Researcher: The target is an Asp23/Gls24 family envelope stress response protein from Agrococcus, possibly just one domain of it. The binder is an antibody Fv, numbered sequentially along each chain.

Target: MTEGQQRVECGGRTSISARSLHAIATRLASEAARTRDSDVSLNLSDDNGLLRAAVRLPLAVAPLGQPVMERAHGIRTAITEGMQRFADRAVSAVDVRFEGVNLPQERRVR

Starting design: VH: EVQLVQSGPELKKPGASVKVSCKASGYKFTDYELNWVRQAPGQGLEWMGWIDSLIGEPTYADDFKGRFVFSLDTSVSTAYLQISSLKAEDTAVYYCERTVIFDNWGQGTLVTVSS VL: DIQVTQSPSSLSASVGDRVTITCITSTDTDTEVNWYQQKPGKVPKLLISGVILRYPGVPSRFSGSGSGTDFTLTISSLQPEDVATYYCLQKYGGISTFGQGTKVEIK

What is the site like?

Modeller: It is mostly helical, covering target I24 to S38 and Q66 to F86, with arginines and glutamates among nonpolar patches. All structures and binding effects here are computed, not measured. Each mutant is compared with the parent, the best design so far.

Researcher: What happens with VH F102Y/VL G50L?

Modeller: VH F102, in CDR-H3, rests against target L28, A78, E81 and G82, while VL G50 in CDR-L2 grazes R27. The mutant ranks far worse. The tyrosine hydrogen-bonds to target E81 and meets R85, and the leucine contacts R27, but the binder shifts and VL E32 loses its salt bridge to R27. Added bulk at either position may be responsible.

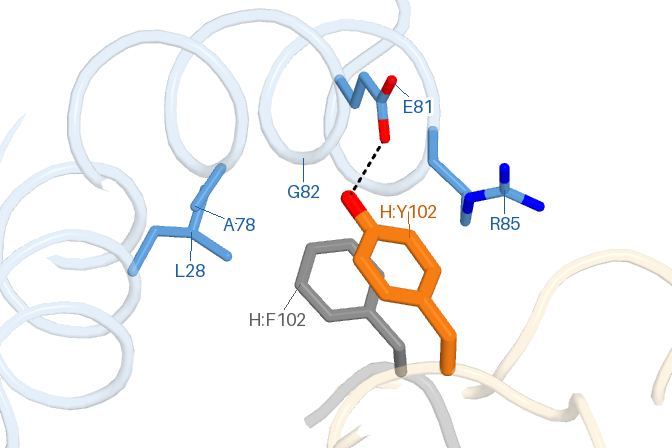
VH F102Y near target L28, A78, E81, G82 and R85, with the old side chain gray, the new one orange and target residues blue. Only one of the repeated predictions is pictured each time, with dashes for its possible hydrogen bonds; a bond that most other predictions lack is treated as absent in the text.

Researcher: And VH D31S/L54K?

Modeller: VH D31, in CDR-H1, hydrogen-bonds to target H73 and touches G74. VH L54, in CDR-H2, lies against P67, E70 and R71. Predicted binding is much worse, and no reliable pose emerges. Removing an acid and placing a lysine near target R71 could both hurt, but their effects cannot be separated.

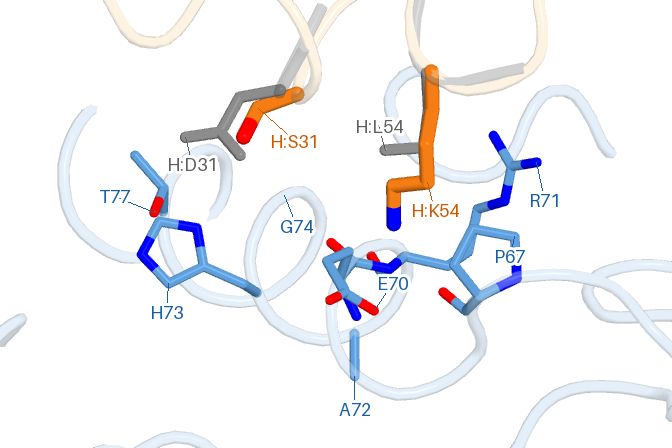
VH D31S/L54K laid onto the parent's pose, with target P67, E70 to G74 and T77.

Researcher: What about VH K28R/VL R54L?

Modeller: VH K28 in CDR-H1 leans on target H73, and VL R54 in CDR-L2 has no consistent contact. The modelled interface improves, making this the parent. The new arginine keeps the packing and adds a hydrogen bond to H73, while the leucine brushes F86. That bond may help, as may shedding a VL positive charge near an arginine-rich site. Neither edit is isolated.

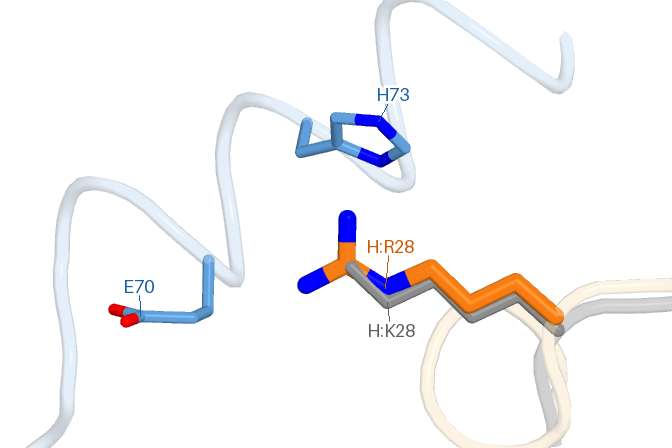
VH K28R with target E70 and H73.

Researcher: How does VH T99E fare?

Modeller: This CDR-H3 threonine only skims target E31. With glutamate, the modelled interface deteriorates sharply. The new side chain makes just glancing contact with E31 and A32. It probably costs too much to put an acid beside another acid without a compensating partner.

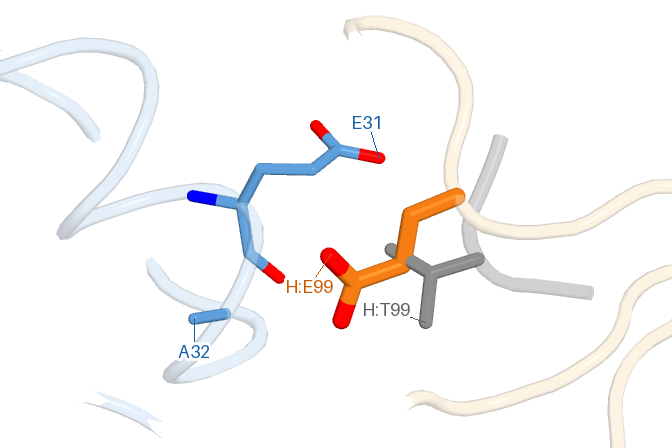
VH T99E with target E31 and A32.

Researcher: What does VL I95P do?

Modeller: VL I95 sits in CDR-L3 with no regular target contact. The mutant ranks worse. Proline makes none either, but the pose moves and VL Y92 gains packing and a hydrogen bond with target R36. Those gains don't explain the result; proline's restricted backbone may reshape the loop unfavorably.

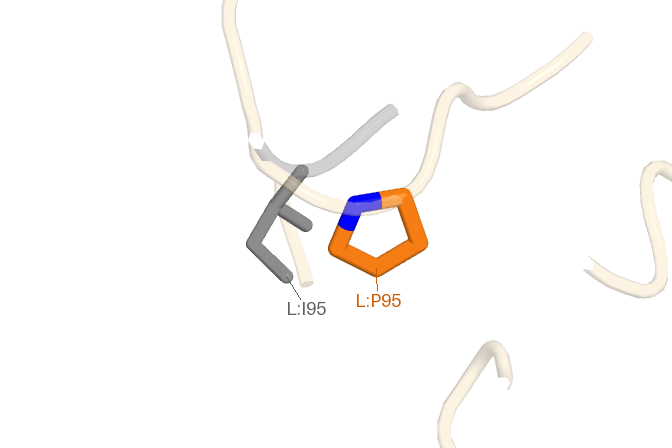
VL I95P, with no target residue close enough to be drawn.

Researcher: And VH D31S/Y32R?

Modeller: VH D31 still contacts target H73 and G74. Its neighbor Y32 covers T77 and A78 and hydrogen-bonds to E81. This pair is predicted to bind far worse. Serine loses the aspartate's contacts, while arginine keeps A78, forms a salt bridge with E81 and gives up T77. The bridge apparently cannot repay the loss of the ring, the aspartate or both.

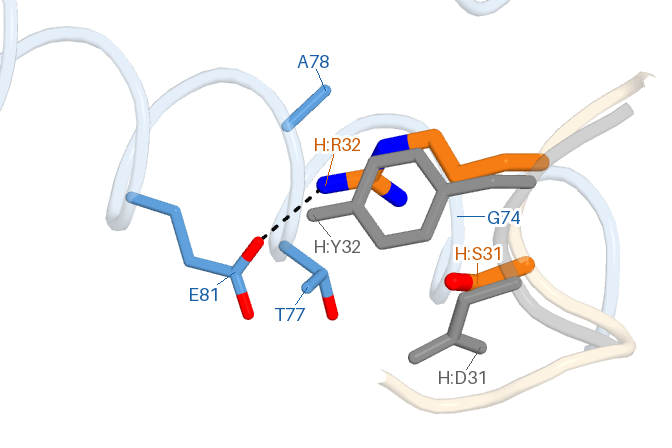
VH Y32R/D31S with target G74, T77, A78 and E81, the old binder laid onto the new pose.

Researcher: What of VH Y32F/V100N?

Modeller: VH Y32 has those same contacts with target T77, A78 and E81, and V100 in CDR-H3 lightly touches E31. The ranking is about unchanged, so the parent stays. Phenylalanine keeps T77 and A78 without the hydrogen bond, and asparagine remains at the edge of E31. The edits could each be neutral, or they could cancel.

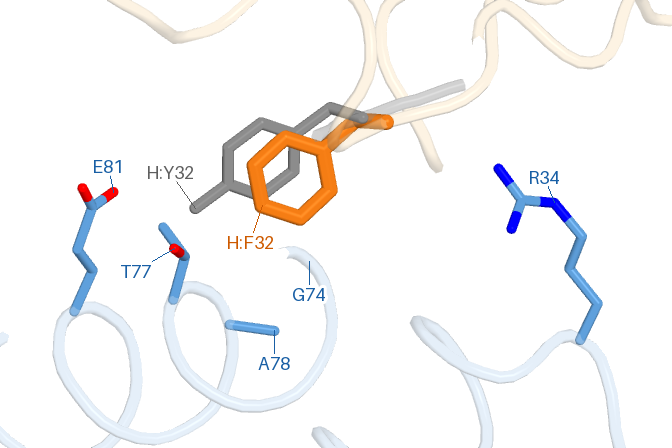
VH Y32F with target R34, G74, T77, A78 and E81.

Researcher: And VH V100N alone?

Modeller: Here the only change is to that valine, with its faint contact to target E31. The modelled interface deteriorates. Asparagine touches E31 just as faintly, so contacts offer no explanation. A branched nonpolar side chain may support the loop better than a polar amide.

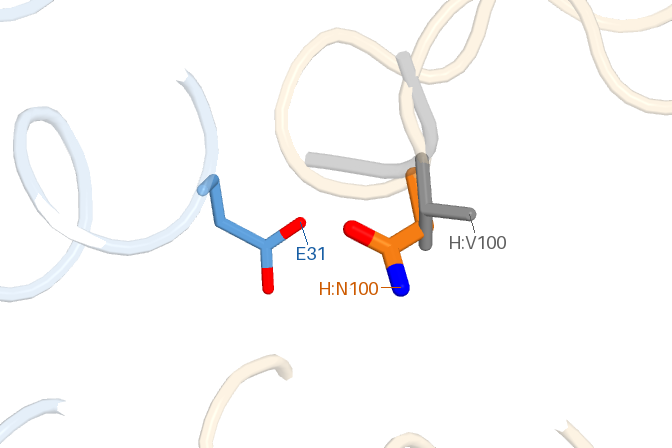
VH V100N with target E31, the old binder laid onto the new pose.

Researcher: How about VL S49D/Y55A?

Modeller: VL S49, a framework residue, grazes target R27. VL Y55 in CDR-L2 lies against R85 and F86 and hydrogen-bonds to R85. Together the edits rank worse. Aspartate gains a salt bridge to R27 but also approaches the like charge of E31, and alanine hardly reaches F86. Repulsion, lost aromatic packing or both probably outweigh the bridge.

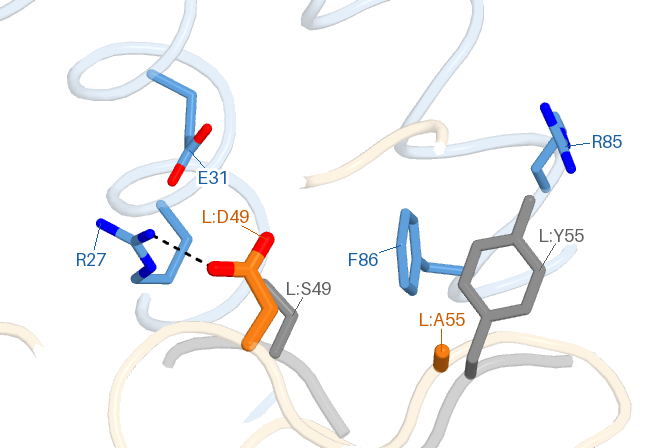
VL S49D/Y55A with target R27, E31, R85 and F86.

Researcher: What comes of VH I55T?

Modeller: This CDR-H2 isoleucine sits against target P67. The mutant is predicted to bind worse. Threonine loses that packing and only brushes Q66 and R71. The proline ring is a nonpolar surface, which a smaller, more polar side chain likely covers less well.

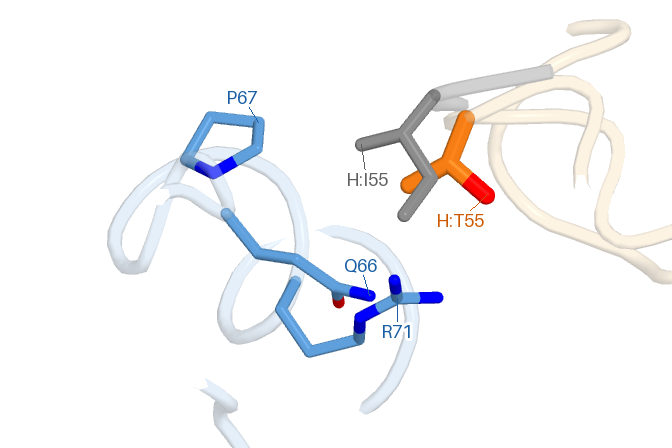
VH I55T with target Q66, P67 and R71.

Researcher: And VH F102L?

Modeller: In this parent, VH F102 contacts target A78, E81 and G82. The mutant ranks about level and is not kept. The pose shifts, and leucine settles against R85 instead. One packing arrangement seems to substitute for the other, suggesting the ring is dispensable.

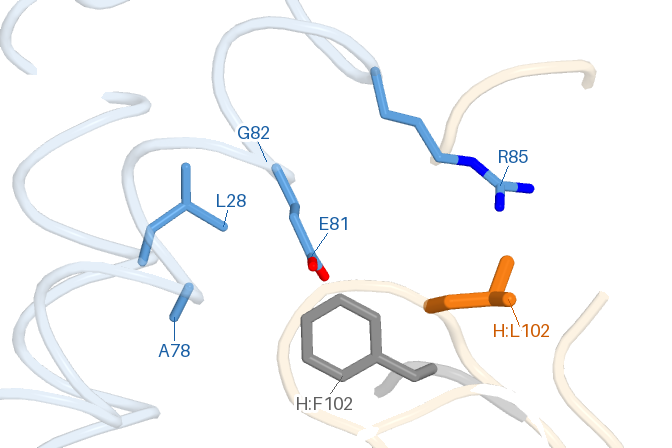
VH F102L with target L28, A78, E81, G82 and R85.

Researcher: What about VH L54T/VL D30S?

Modeller: VH L54 spans target P67, E70 and R71. VL D30, in CDR-L1, makes a salt bridge with R36 and a hydrogen bond with S38. The ranking falls steeply, and the complex has no dependable pose. The edits shorten a nonpolar side chain and remove a charge pair in separate parts of the site, and either could account for it.

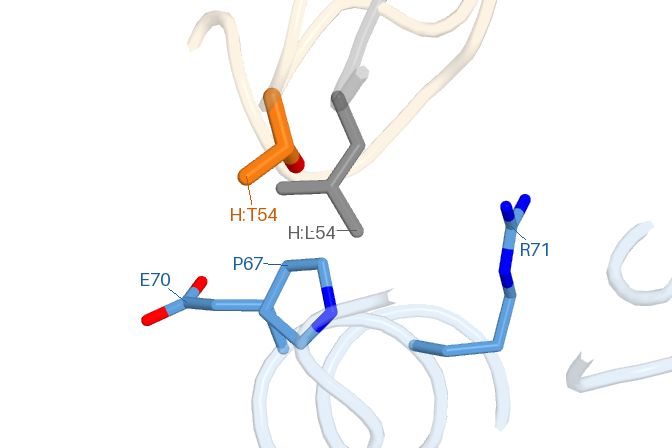
VH L54T with target P67, E70 and R71.

Researcher: And on the other chain, VL L54I?

Modeller: That leucine just reaches target F86. Predicted binding stays much the same, and the parent is retained. Isoleucine instead skims target R7 and V8. With such marginal contacts, the position probably cares little which of the two shapes it holds.

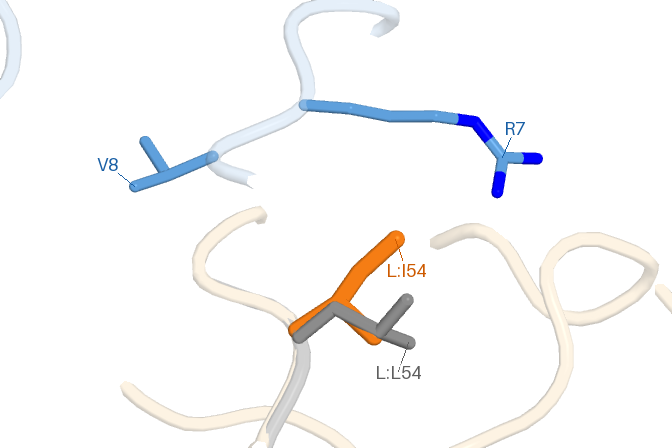
VL L54I with target R7 and V8, the old binder laid onto the new pose.

Researcher: How does VH F102L/VL K91F do?

Modeller: VH F102 contacts target A78, E81 and G82. VL K91 in CDR-L3 forms a salt bridge with E31, though it is also near the positive R27 and R34. The mutant ranks far worse, and its placement is unresolved. Since F102L alone is about neutral, suspicion falls on K91F or the combination. Target E31 likely needs its positive partner, and a ring may fit poorly among these charges.

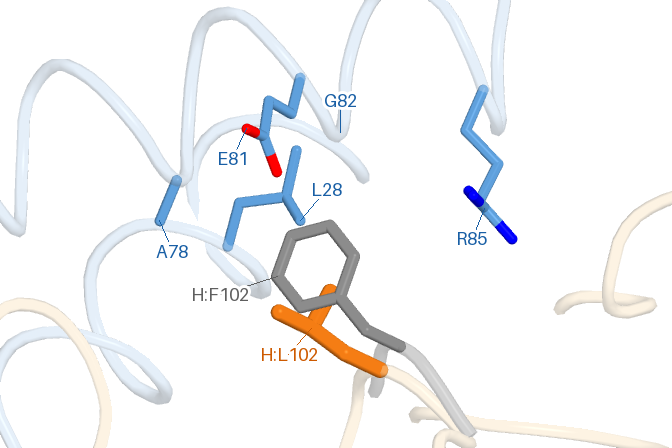
VH F102L laid onto the parent's pose, with target L28, A78, E81, G82 and R85.

Researcher: What about VH Y32F by itself?

Modeller: The tyrosine covers target T77 and A78, with its hydroxyl bonded to E81. The modelled interface improves, and this becomes the parent. Phenylalanine keeps both packing contacts, although VH F102 loses touch with G82. The ring seems to be what matters, and the hydroxyl's bond may not repay its removal from water. This also suggests that Y32F offsets V100N in their double mutant.

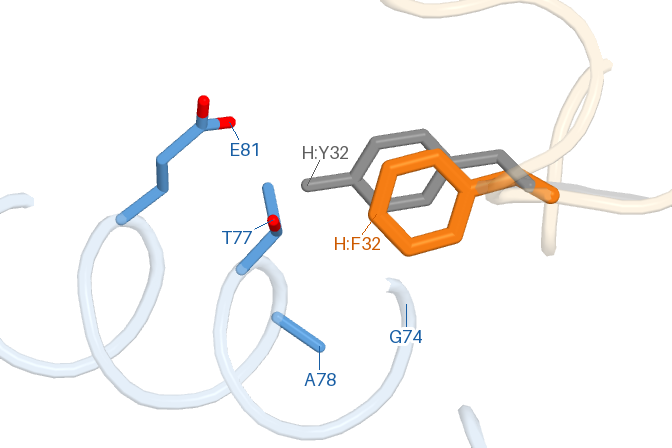
VH Y32F with target G74, T77, A78 and E81.

Researcher: And VH W50F/F102L?

Modeller: VH W50 in CDR-H2 lies against target R34, and F102 now contacts just A78. The mutant is predicted to bind better and takes over as parent. Phenylalanine keeps R34, and leucine meets R85. VH F32 gains G74 and V100 gains A32, while VH I101 leaves R27 and E31 and VL Y55 loses its hydrogen bond to R85. Smaller side chains may let the loops reseat, but neither edit is isolated on this parent.

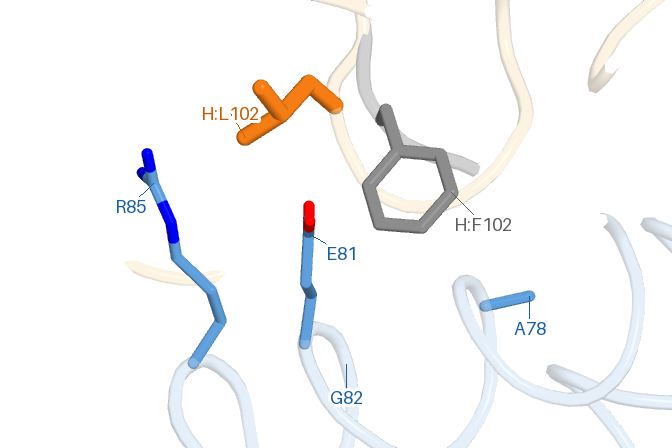
VH F102L with target A78, E81, G82 and R85.

Researcher: What happens with VH F50W/S53T?

Modeller: VH F50 rests on target R34, and S53 in the same loop has no stable contact. The ranking hardly moves, so the parent stands. Tryptophan also packs against R34, and threonine stays out of contact. Either ring appears able to lie against the arginine, unless S53T masks a difference.

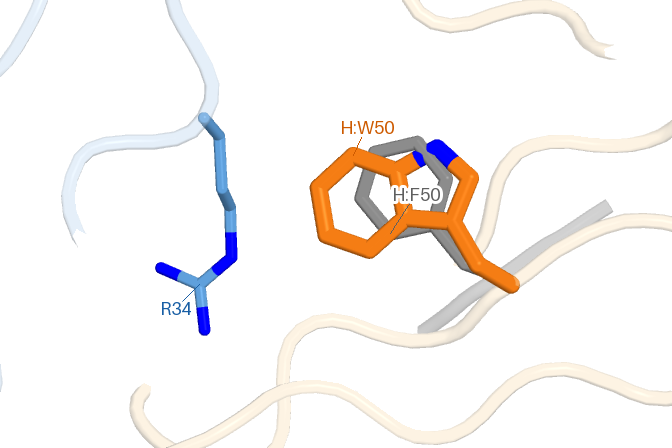
VH F50W with target R34.

Researcher: And VH E33W/L54D?

Modeller: VH E33 in CDR-H1 both packs against target R34 and forms a salt bridge with it. VH L54 covers P67, E70 and R71. The modelled interface deteriorates greatly. Tryptophan keeps the packing without the bridge, and aspartate trades the leucine's packing for a bridge to R71. The pose shifts, and VH F32 and V100 lose G74 and A32. One new charge pair apparently cannot cover these losses, whichever edit causes more harm.

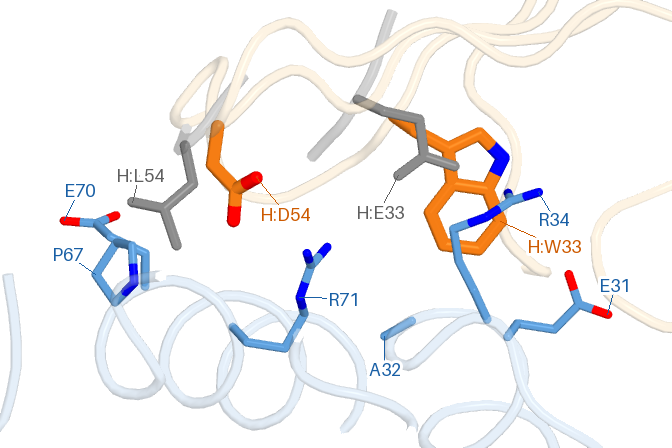
VH L54D/E33W with target E31, A32, R34, P67, E70 and R71.

Researcher: Which design is best overall?

Modeller: The one carrying VH K28R/Y32F/W50F/F102L and VL R54L. It ranks far better than the start, and its predicted interface is confident.

Final design: VH: EVQLVQSGPELKKPGASVKVSCKASGYRFTDFELNWVRQAPGQGLEWMGFIDSLIGEPTYADDFKGRFVFSLDTSVSTAYLQISSLKAEDTAVYYCERTVILDNWGQGTLVTVSS VL: DIQVTQSPSSLSASVGDRVTITCITSTDTDTEVNWYQQKPGKVPKLLISGVILLYPGVPSRFSGSGSGTDFTLTISSLQPEDVATYYCLQKYGGISTFGQGTKVEIK

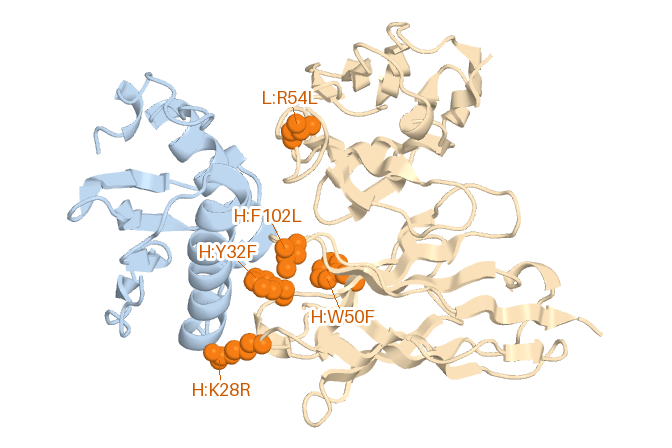
The whole final complex, with the target pale blue, the binder pale orange and side chains that differ from the start as orange spheres.

Researcher: So what does this target want from a binder?

Modeller: The predictions favor nonpolar packing combined with well-placed charges. Single edits support phenylalanine at VH 32 over target T77 and A78, isoleucine at VH 55 against P67, and valine at VH 100 beside E31. The best design also has an aromatic ring at VH 50 against R34, VH I101 on A78 and E81, VH L102 on R85, and VL L53, Y55 and P56 around F86. Leucine at VH 54 looks worth keeping, since all its replacements rank far worse, though each comes with a second edit.

For the polar residues, the favored design pairs acids with the target's arginines: VH E33 with R34, VH D52 with R71, VL D30 with R36 and VL E32 with R27. VL K91 balances target E31, while VH R28 and D31 hydrogen-bond to H73. Support for these comes from the modelled contacts and, for some, from paired edits.

The predictions argue against an acid at VH 99 near target E31, proline at VL 95, and enlarging VH 102 and VL 50 together. They also discourage giving up existing packing for a new salt bridge, as every mutant making that trade ranks worse.